Binding the charged face of a DUF5615 protein with a nanobody

How does a binder grip a surface where lysines and arginines lie among hydrophobic side chains and exposed backbone? Water already serves the polar groups well, so a binder that covers them must offer something in return. That is the problem posed by the strands and neighbouring helices of our target, a bacterial DUF5615 domain-containing protein.

The target sequence is: MIIADENIDHSLILSIRNLGIEVYSVYESNRGIRDETVIESSRNPPRVILTEDKDFGEWVFAHNVKGISVLFLRYHFKETEAMREVLINLLTERLAELVGCFTTITIQKIRTRRID

The starting nanobody is: EVQLVESGGGVVQPGGSLRLSCAASGFTFSEDAMEWVRQAPGKGPEWVSSIEGDTDIILYADSVKGRFTISRDNSKNTLYLQMNSLRPEDTALYYCARQNDYDVKTGEYSPEYSSQGTLVTVSS

Computed backbone of the complex, before any changes:
Amino acid sequence: MIIADENIDHSLILSIRNLGIEVYSVYESNRGIRDETVIESSRNPPRVILTEDKDFGEWVFAHNVKGISVLFLRYHFKETEAMREVLINLLTERLAELVGCFTTITIQKIRTRRID
Amino acid sequence: EVQLVESGGGVVQPGGSLRLSCAASGFTFSEDAMEWVRQAPGKGPEWVSSIEGDTDIILYADSVKGRFTISRDNSKNTLYLQMNSLRPEDTALYYCARQNDYDVKTGEYSPEYSSQGTLVTVSS
């Protein structure tokens, strides 16, 4: 299961749902909530946080927030099609590997760091 | 092939300063995310700071924020950690690491690599 923060491109959310993955969209359901609320909503039920906001790196590493999973997308809006392909392939083949990790995705590279 | 060699450790009084260096070879330093990790005696590793190679994202653990500064000089393939206002709890083996990468285009995986470490002792 995934929780997408309010800034995630809706076409990406639709593509993820087409894989059969449940996505809770903050934009659709609970616009304007704070990062802390997104974090707590990712714990029960467990959800991977899908975000483009680098402040989740601050929460995980600077503030030592644990027990969450973060998928951090970094791309330019012109790269949305390429990012969709990378993201869909990652979720199809490696979703279980994202649990408990802070994963950074660009159209060229994927970098994974354990949260702990 | 990949090598990370650190230096700059030593013994310093509380409130003092040290600058650690980590010289890198065998990979494209400017593109890789680098980090400092420390391990105090009898404790597990503690992440200290990281710097990304393809962006300017820099992160610090709360325990060192405002006192430590991570930097890199890509022309010298060297990572630095400037440590100011040192405290006895900063005593640890400090080592640098290159984070793992998976190249989307080629499918190549670059595993993380860590240096051996340099000891920093803060005591009066």
């Amino acid at each position: 299961m995934i929780i997408a923060d309010e800034n995630i491109d809706h076409s990406l959310i639709l593509s993820i749902r087409n894989l059969g993955i449940e996505v809770y969209s903050v934009y659709e359901s609970n616009r304007g909530i704070r990062d802390e609320t997104v974090i707590e909503s990712s714990r029960n039920p467990p959800r991977v946080i899908l975000t483009e906001d680098k402040d989740f790196g601050e929460w995980v590493f600077a503030h030592n927030v644990k027990g969450i999973s973060v998928l951090f997308l970094r791309y330019h809006f012109k790269e949305t099609e390429a990012m969709r392909e990378v993201l869909i392939n990652l979720l199809t083949e490696r979703l279980a590997e994202l649990v408990g990790c802070f994963t950074t995705i660009t159209i060229q590279k994927i970098r994974t760091r354990r949260i702990d | 092939e990949v090598q990370l060699v650190e230096s700059g450790g030593g013994v310093v009084q509380p409130g003092g300063s040290l600058r650690l260096s980590c010289a890198a070879s065998g990979f494209t330093f400017s593109e890789d995310a680098m980090e400092w990790v420390r391990q105090a005696p009898g404790k597990g590793p503690e992440w200290v700071s990281s710097i990304e190679g393809d962006t300017d994202i820099i992160l610090y653990a709360d325990s060192v924020k405002g006192r430590f500064t991570i930097s890199r000089d890509n022309s010298k393939n060297t990572l630095y950690l400037q440590m100011n206002s040192l405290r006895p709890e900063d005593t640890a083996l400090y080592y640098c690491a290159r984070q793992n990468d998976y190249d989307v285009k080629t499918g190549e995986y670059s595993p993380e690599y860590s240096s051996q470490g340099t000891l920093v002792t803060v005591s009066s």

Numbering runs sequentially along each chain and follows no antibody scheme. Every structure and binding effect here is a computed prediction, and nothing has been measured.

At the start, binder residues 100 to 104 lie along the target from Ile107 to Thr112. The binder's Trp47, Leu59 and Asp62 meet the helix around target Phe61, while its Glu31, Glu52 and Asp101 pair with positive charges. Each trial alters the running best and is compared with it.

We begin with D101Q, which is predicted to strengthen binding. The binder's Asp101 rests against target Lys109 and forms a salt bridge with it; glutamine keeps the contact without the charge. With other acidic binder residues nearby, this bridge may not repay the cost of stripping water from a carboxylate. Gln101 is carried forward.

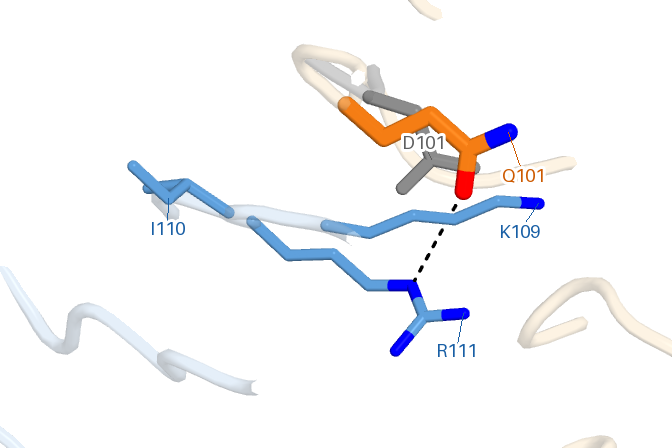
D101Q is shown with target Lys109, Ile110 and Arg111, with the old side chain gray, the new one orange and the target's residues blue. These views use one predicted model apiece and draw its polar contacts as dashes; the description keeps to bonds found in a majority of the models.

With V104P, predicted binding is greatly reduced. The binder's Val104 nestles against target Val86 and residues 107 to 110, and makes a backbone hydrogen bond with Gln108. The variant cannot be placed reliably, so we must infer the cause: proline lacks an amide hydrogen and restricts the backbone, and either could spoil that pairing.

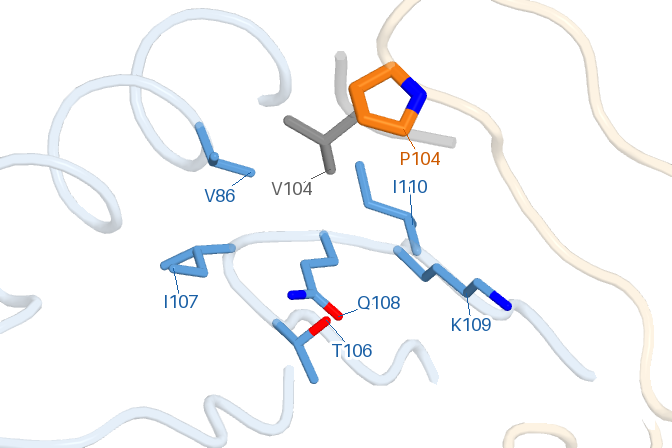
V104P is laid onto the earlier pose, beside target Val86 and Thr106 through Ile110.

L59K is expected to give a much weaker binder. Leu59 of the nanobody lies against Gly57 and Glu58 in the target helix. Lysine might seem a natural partner for the glutamate, but no dependable complex emerges. Glycine leaves the helix surface open to close packing, which probably suits leucine better than a charge that needs water.

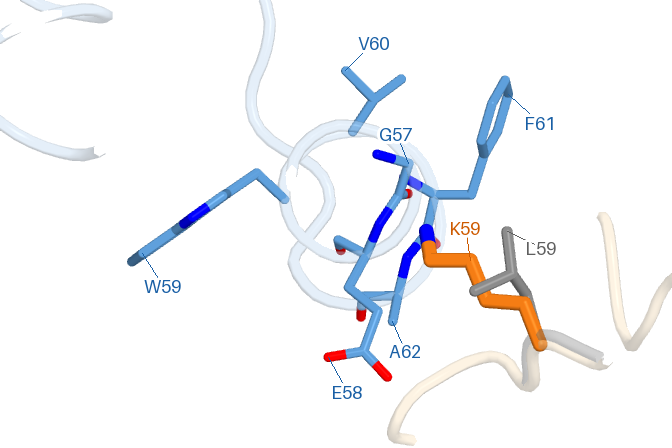
L59K is overlaid on the earlier pose, along the target helix from Gly57 to Ala62.

V104D is predicted to destabilize the complex severely. The binder's valine contacts give way to an uncertain arrangement. Aspartate can still donate a backbone hydrogen bond, so the likely trouble is a carboxylate pressed against the target's hydrophobic Val86 and Ile110.

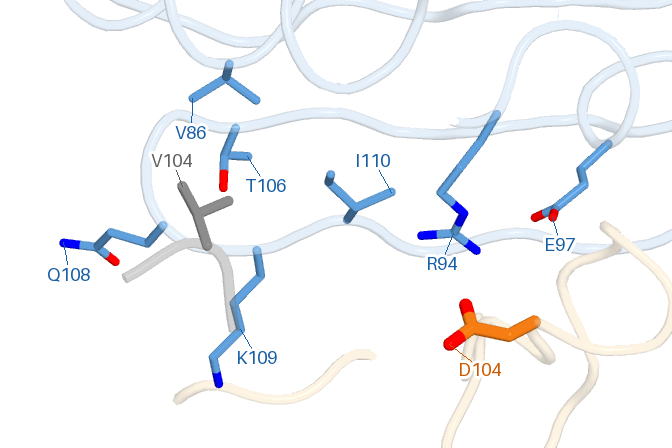
V104D is placed on the earlier pose, with target residues including Val86, Gln108, Lys109 and Ile110.

Combining Q99G with V104P is predicted to weaken binding sharply. Binder Gln99 only grazes target Arg111 and Arg113, and the double variant has no trustworthy placement. The proline alone already does comparable damage, so we cannot read the glycine's effect.

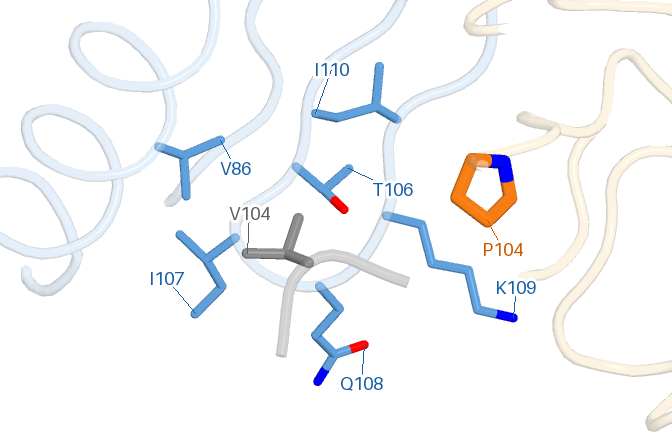
V104P from this pair is superimposed on the earlier pose, near target Val86 and Thr106 through Ile110.

D103N leaves predicted binding essentially unchanged. Acid or amide, this binder residue only brushes target Gln108, so its charge seems to matter little here. Binder Glu31 gains a backbone hydrogen bond to target Lys109 without evident benefit, and we keep Asp103.

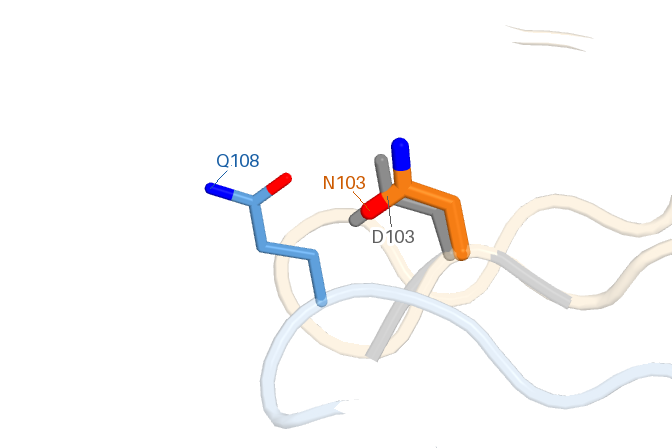
D103N appears beside target Gln108.

E31D is expected to bind about as well as the running best. The binder's Glu31 has a salt bridge to target Lys109 and a backbone hydrogen bond to Arg111, whereas the shorter aspartate scarcely reaches the lysine. Those interactions appear dispensable, perhaps because water substitutes readily. The replacement is not kept.

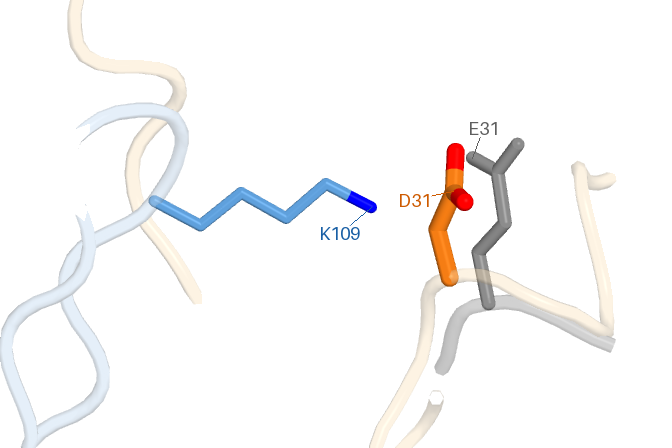
E31D is drawn with target Lys109.

For L59N, predicted binding falls steeply. Asparagine is close to leucine in size, but the binder's packing against target Gly57 and Glu58 is succeeded by no clear binding geometry. Together with the lysine result, this suggests that the helix needs a nonpolar partner here.

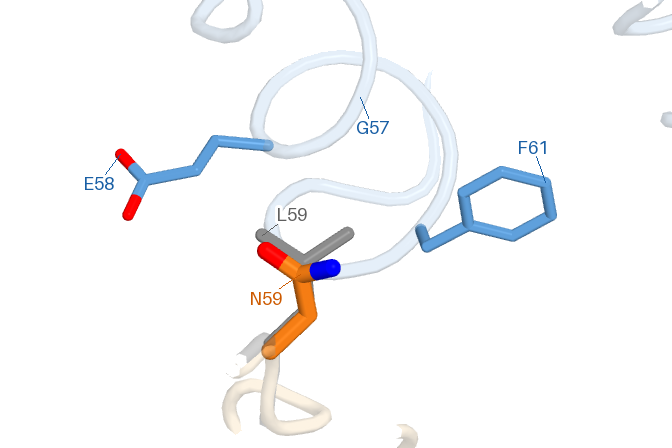
L59N is set onto the earlier pose, facing target Gly57, Glu58 and Phe61.

Q101L is predicted to weaken binding. Binder Gln101 leans on target Lys109, while the leucine variant is too uncertain in position for us to assign contacts. Glutamine outperforms both aspartate and leucine, which hints that this spot prefers a polar but neutral group.

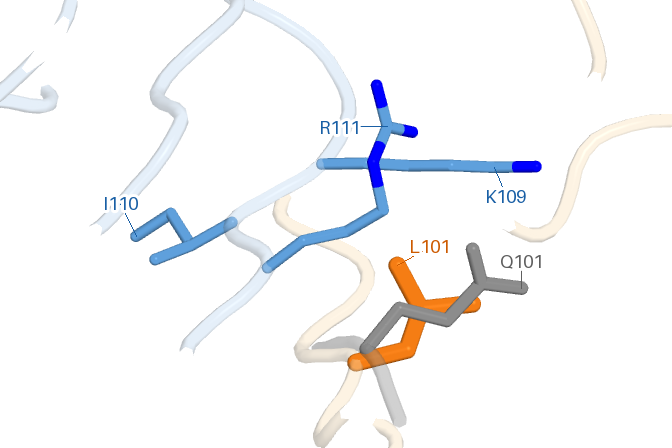
Q101L is shown next to target Lys109, Ile110 and Arg111.

E52D is predicted to destabilize the complex greatly. In the running best, binder Glu52 forms salt bridges with both Arg74 and Arg111 of the target. Aspartate keeps the charge, yet yields no convincing docked structure, plausibly because it is one methylene too short to engage both. Notice that the same shortening is tolerated at binder position 31.

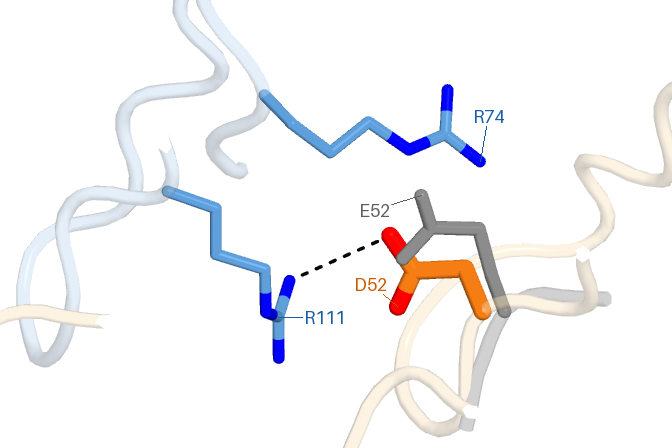
E52D is seen with target Arg74 and Arg111.

With Y102T, predicted binding is improved. The binder's Tyr102 touches target Arg94 and pairs backbone to backbone with Ile110; threonine retains only the hydrogen bond. Meanwhile, target Lys109 trades a salt bridge with binder Asp32 for one with Asp103. Threonine's beta-branched side chain favors an extended backbone, which may support the strand pairing. Thr102 joins Gln101 in the running best.

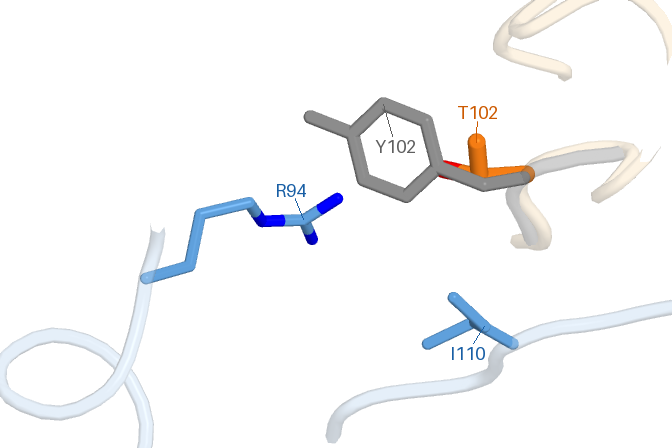
Y102T is displayed with target Arg94 and Ile110.

D54K makes no appreciable difference to predicted binding. Binder Asp54 forms a salt bridge with target Arg74, and lysine finds no lasting partner. Even a charge reversal is tolerated, possibly because lysine can turn toward solvent while binder Glu52 serves the arginine. Asp54 stays.

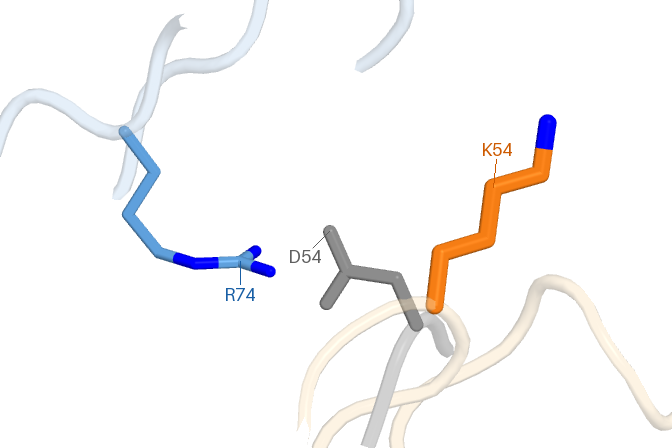
D54K is pictured near target Arg74.

Together, E35Y and Q99Y leave the predicted stability of the complex about level. The binder loses the salt bridge from Glu35 to target Arg113, and Tyr35 makes no persistent contact, but Tyr99 now lies against that arginine and hydrogen bonds to it. Binder Asp54 also switches from target Arg74 to Arg111, and binder Thr55 replaces Ile57 against Arg74. Gains and losses may cancel, although this trial cannot separate them. Neither replacement is adopted.

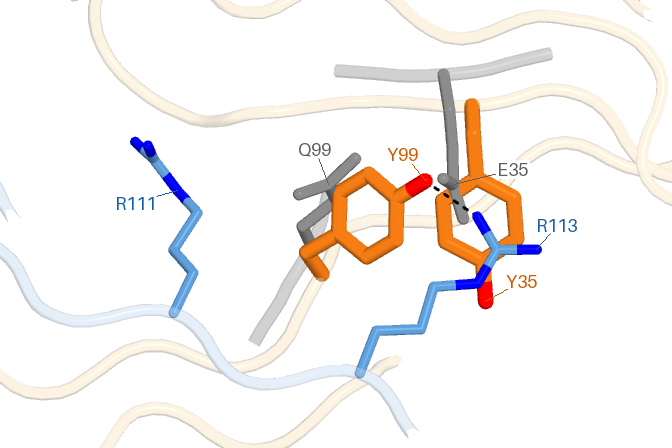
Q99Y and E35Y are shown with target Arg111 and Arg113.

N100S is expected to make a weaker binder. The nanobody's Asn100 hydrogen bonds to the backbone of target Thr112, whereas serine merely skims Ile110, Arg111 and Thr112. A backbone partner has little freedom to move, so the shorter side chain probably cannot close the gap.

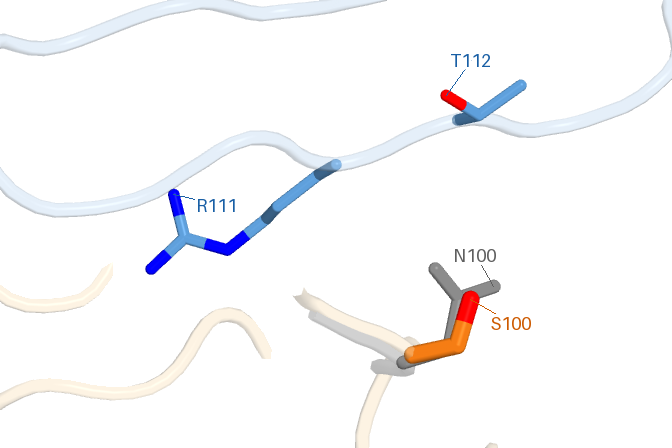
N100S appears alongside target Arg111 and Thr112.

The pair D32F and I57W is predicted to stabilize the complex. Binder Asp32 has only a glancing contact with target Arg111, and Phe32 holds no steady contact. At binder position 57, isoleucine touches target Lys54 and Arg74, while tryptophan also reaches the target's Phe72 and Phe102. Its broad ring suits a patch of aromatic groups and long cationic side chains, but neither replacement is tested alone, so the credit belongs to the pair. Elsewhere, binder Asp56 gains a salt bridge to target Lys54, and binder Asp62 comes near the like charge of target Glu58. Both replacements are carried forward.

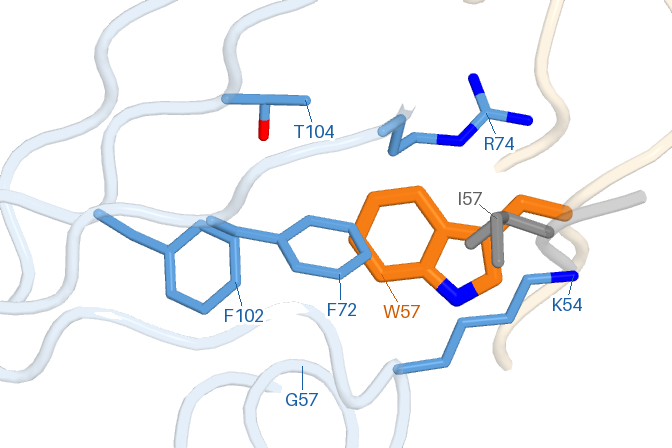
I57W is drawn among target Lys54, Gly57, Phe72, Arg74, Phe102 and Thr104.

With N100P and V104P together, predicted binding is much reduced. The binder's Pro100 loses the hydrogen bond to target Thr112. Its Pro104 keeps most of valine's packing, but loses target Ile107 and the backbone bond to Gln108. Binder Asp62 no longer crowds target Glu58, which evidently does not compensate. We cannot divide the blame, but the result fits the idea that packing alone cannot hold this loop.

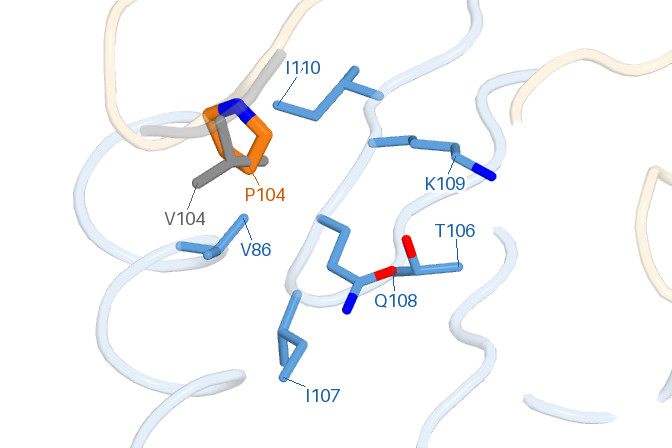
V104P from this pair is shown against target Val86 and Thr106 through Ile110.

The best design overall therefore carries D32F, I57W, D101Q and Y102T. It is expected to be a far stronger binder than the start, and its interface is modelled with moderate confidence.

Its sequence is: EVQLVESGGGVVQPGGSLRLSCAASGFTFSEFAMEWVRQAPGKGPEWVSSIEGDTDWILYADSVKGRFTISRDNSKNTLYLQMNSLRPEDTALYYCARQNQTDVKTGEYSPEYSSQGTLVTVSS

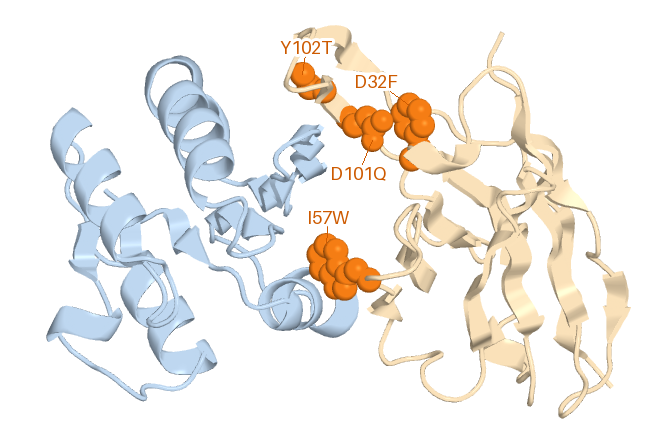
The whole final complex has the target in pale blue and the binder in pale orange, with side chains that differ from the start as orange spheres.

So what does this target want? Along its stretch from Gln108 to Thr112, the predictions favor a binder loop that hydrogen bonds to the backbone, with asparagine's reach at 100, a neutral polar residue at 101, threonine over tyrosine at 102, and a compact hydrophobic residue with a free backbone amide at 104. They favor nonpolar Leu59 against the target helix and a full-length glutamate at binder position 52 for target Arg74 and Arg111. A large aromatic at binder position 57 is also favored, at least in company with Phe32.

The predictions argue against proline or aspartate at 104, polar side chains at 59, leucine at 101, and shorter side chains at 52 or 100. They also suggest that a salt bridge must be judged by where it sits: the binder can spare those at 31, 54 and 101, while those at 52 appear to anchor the interface.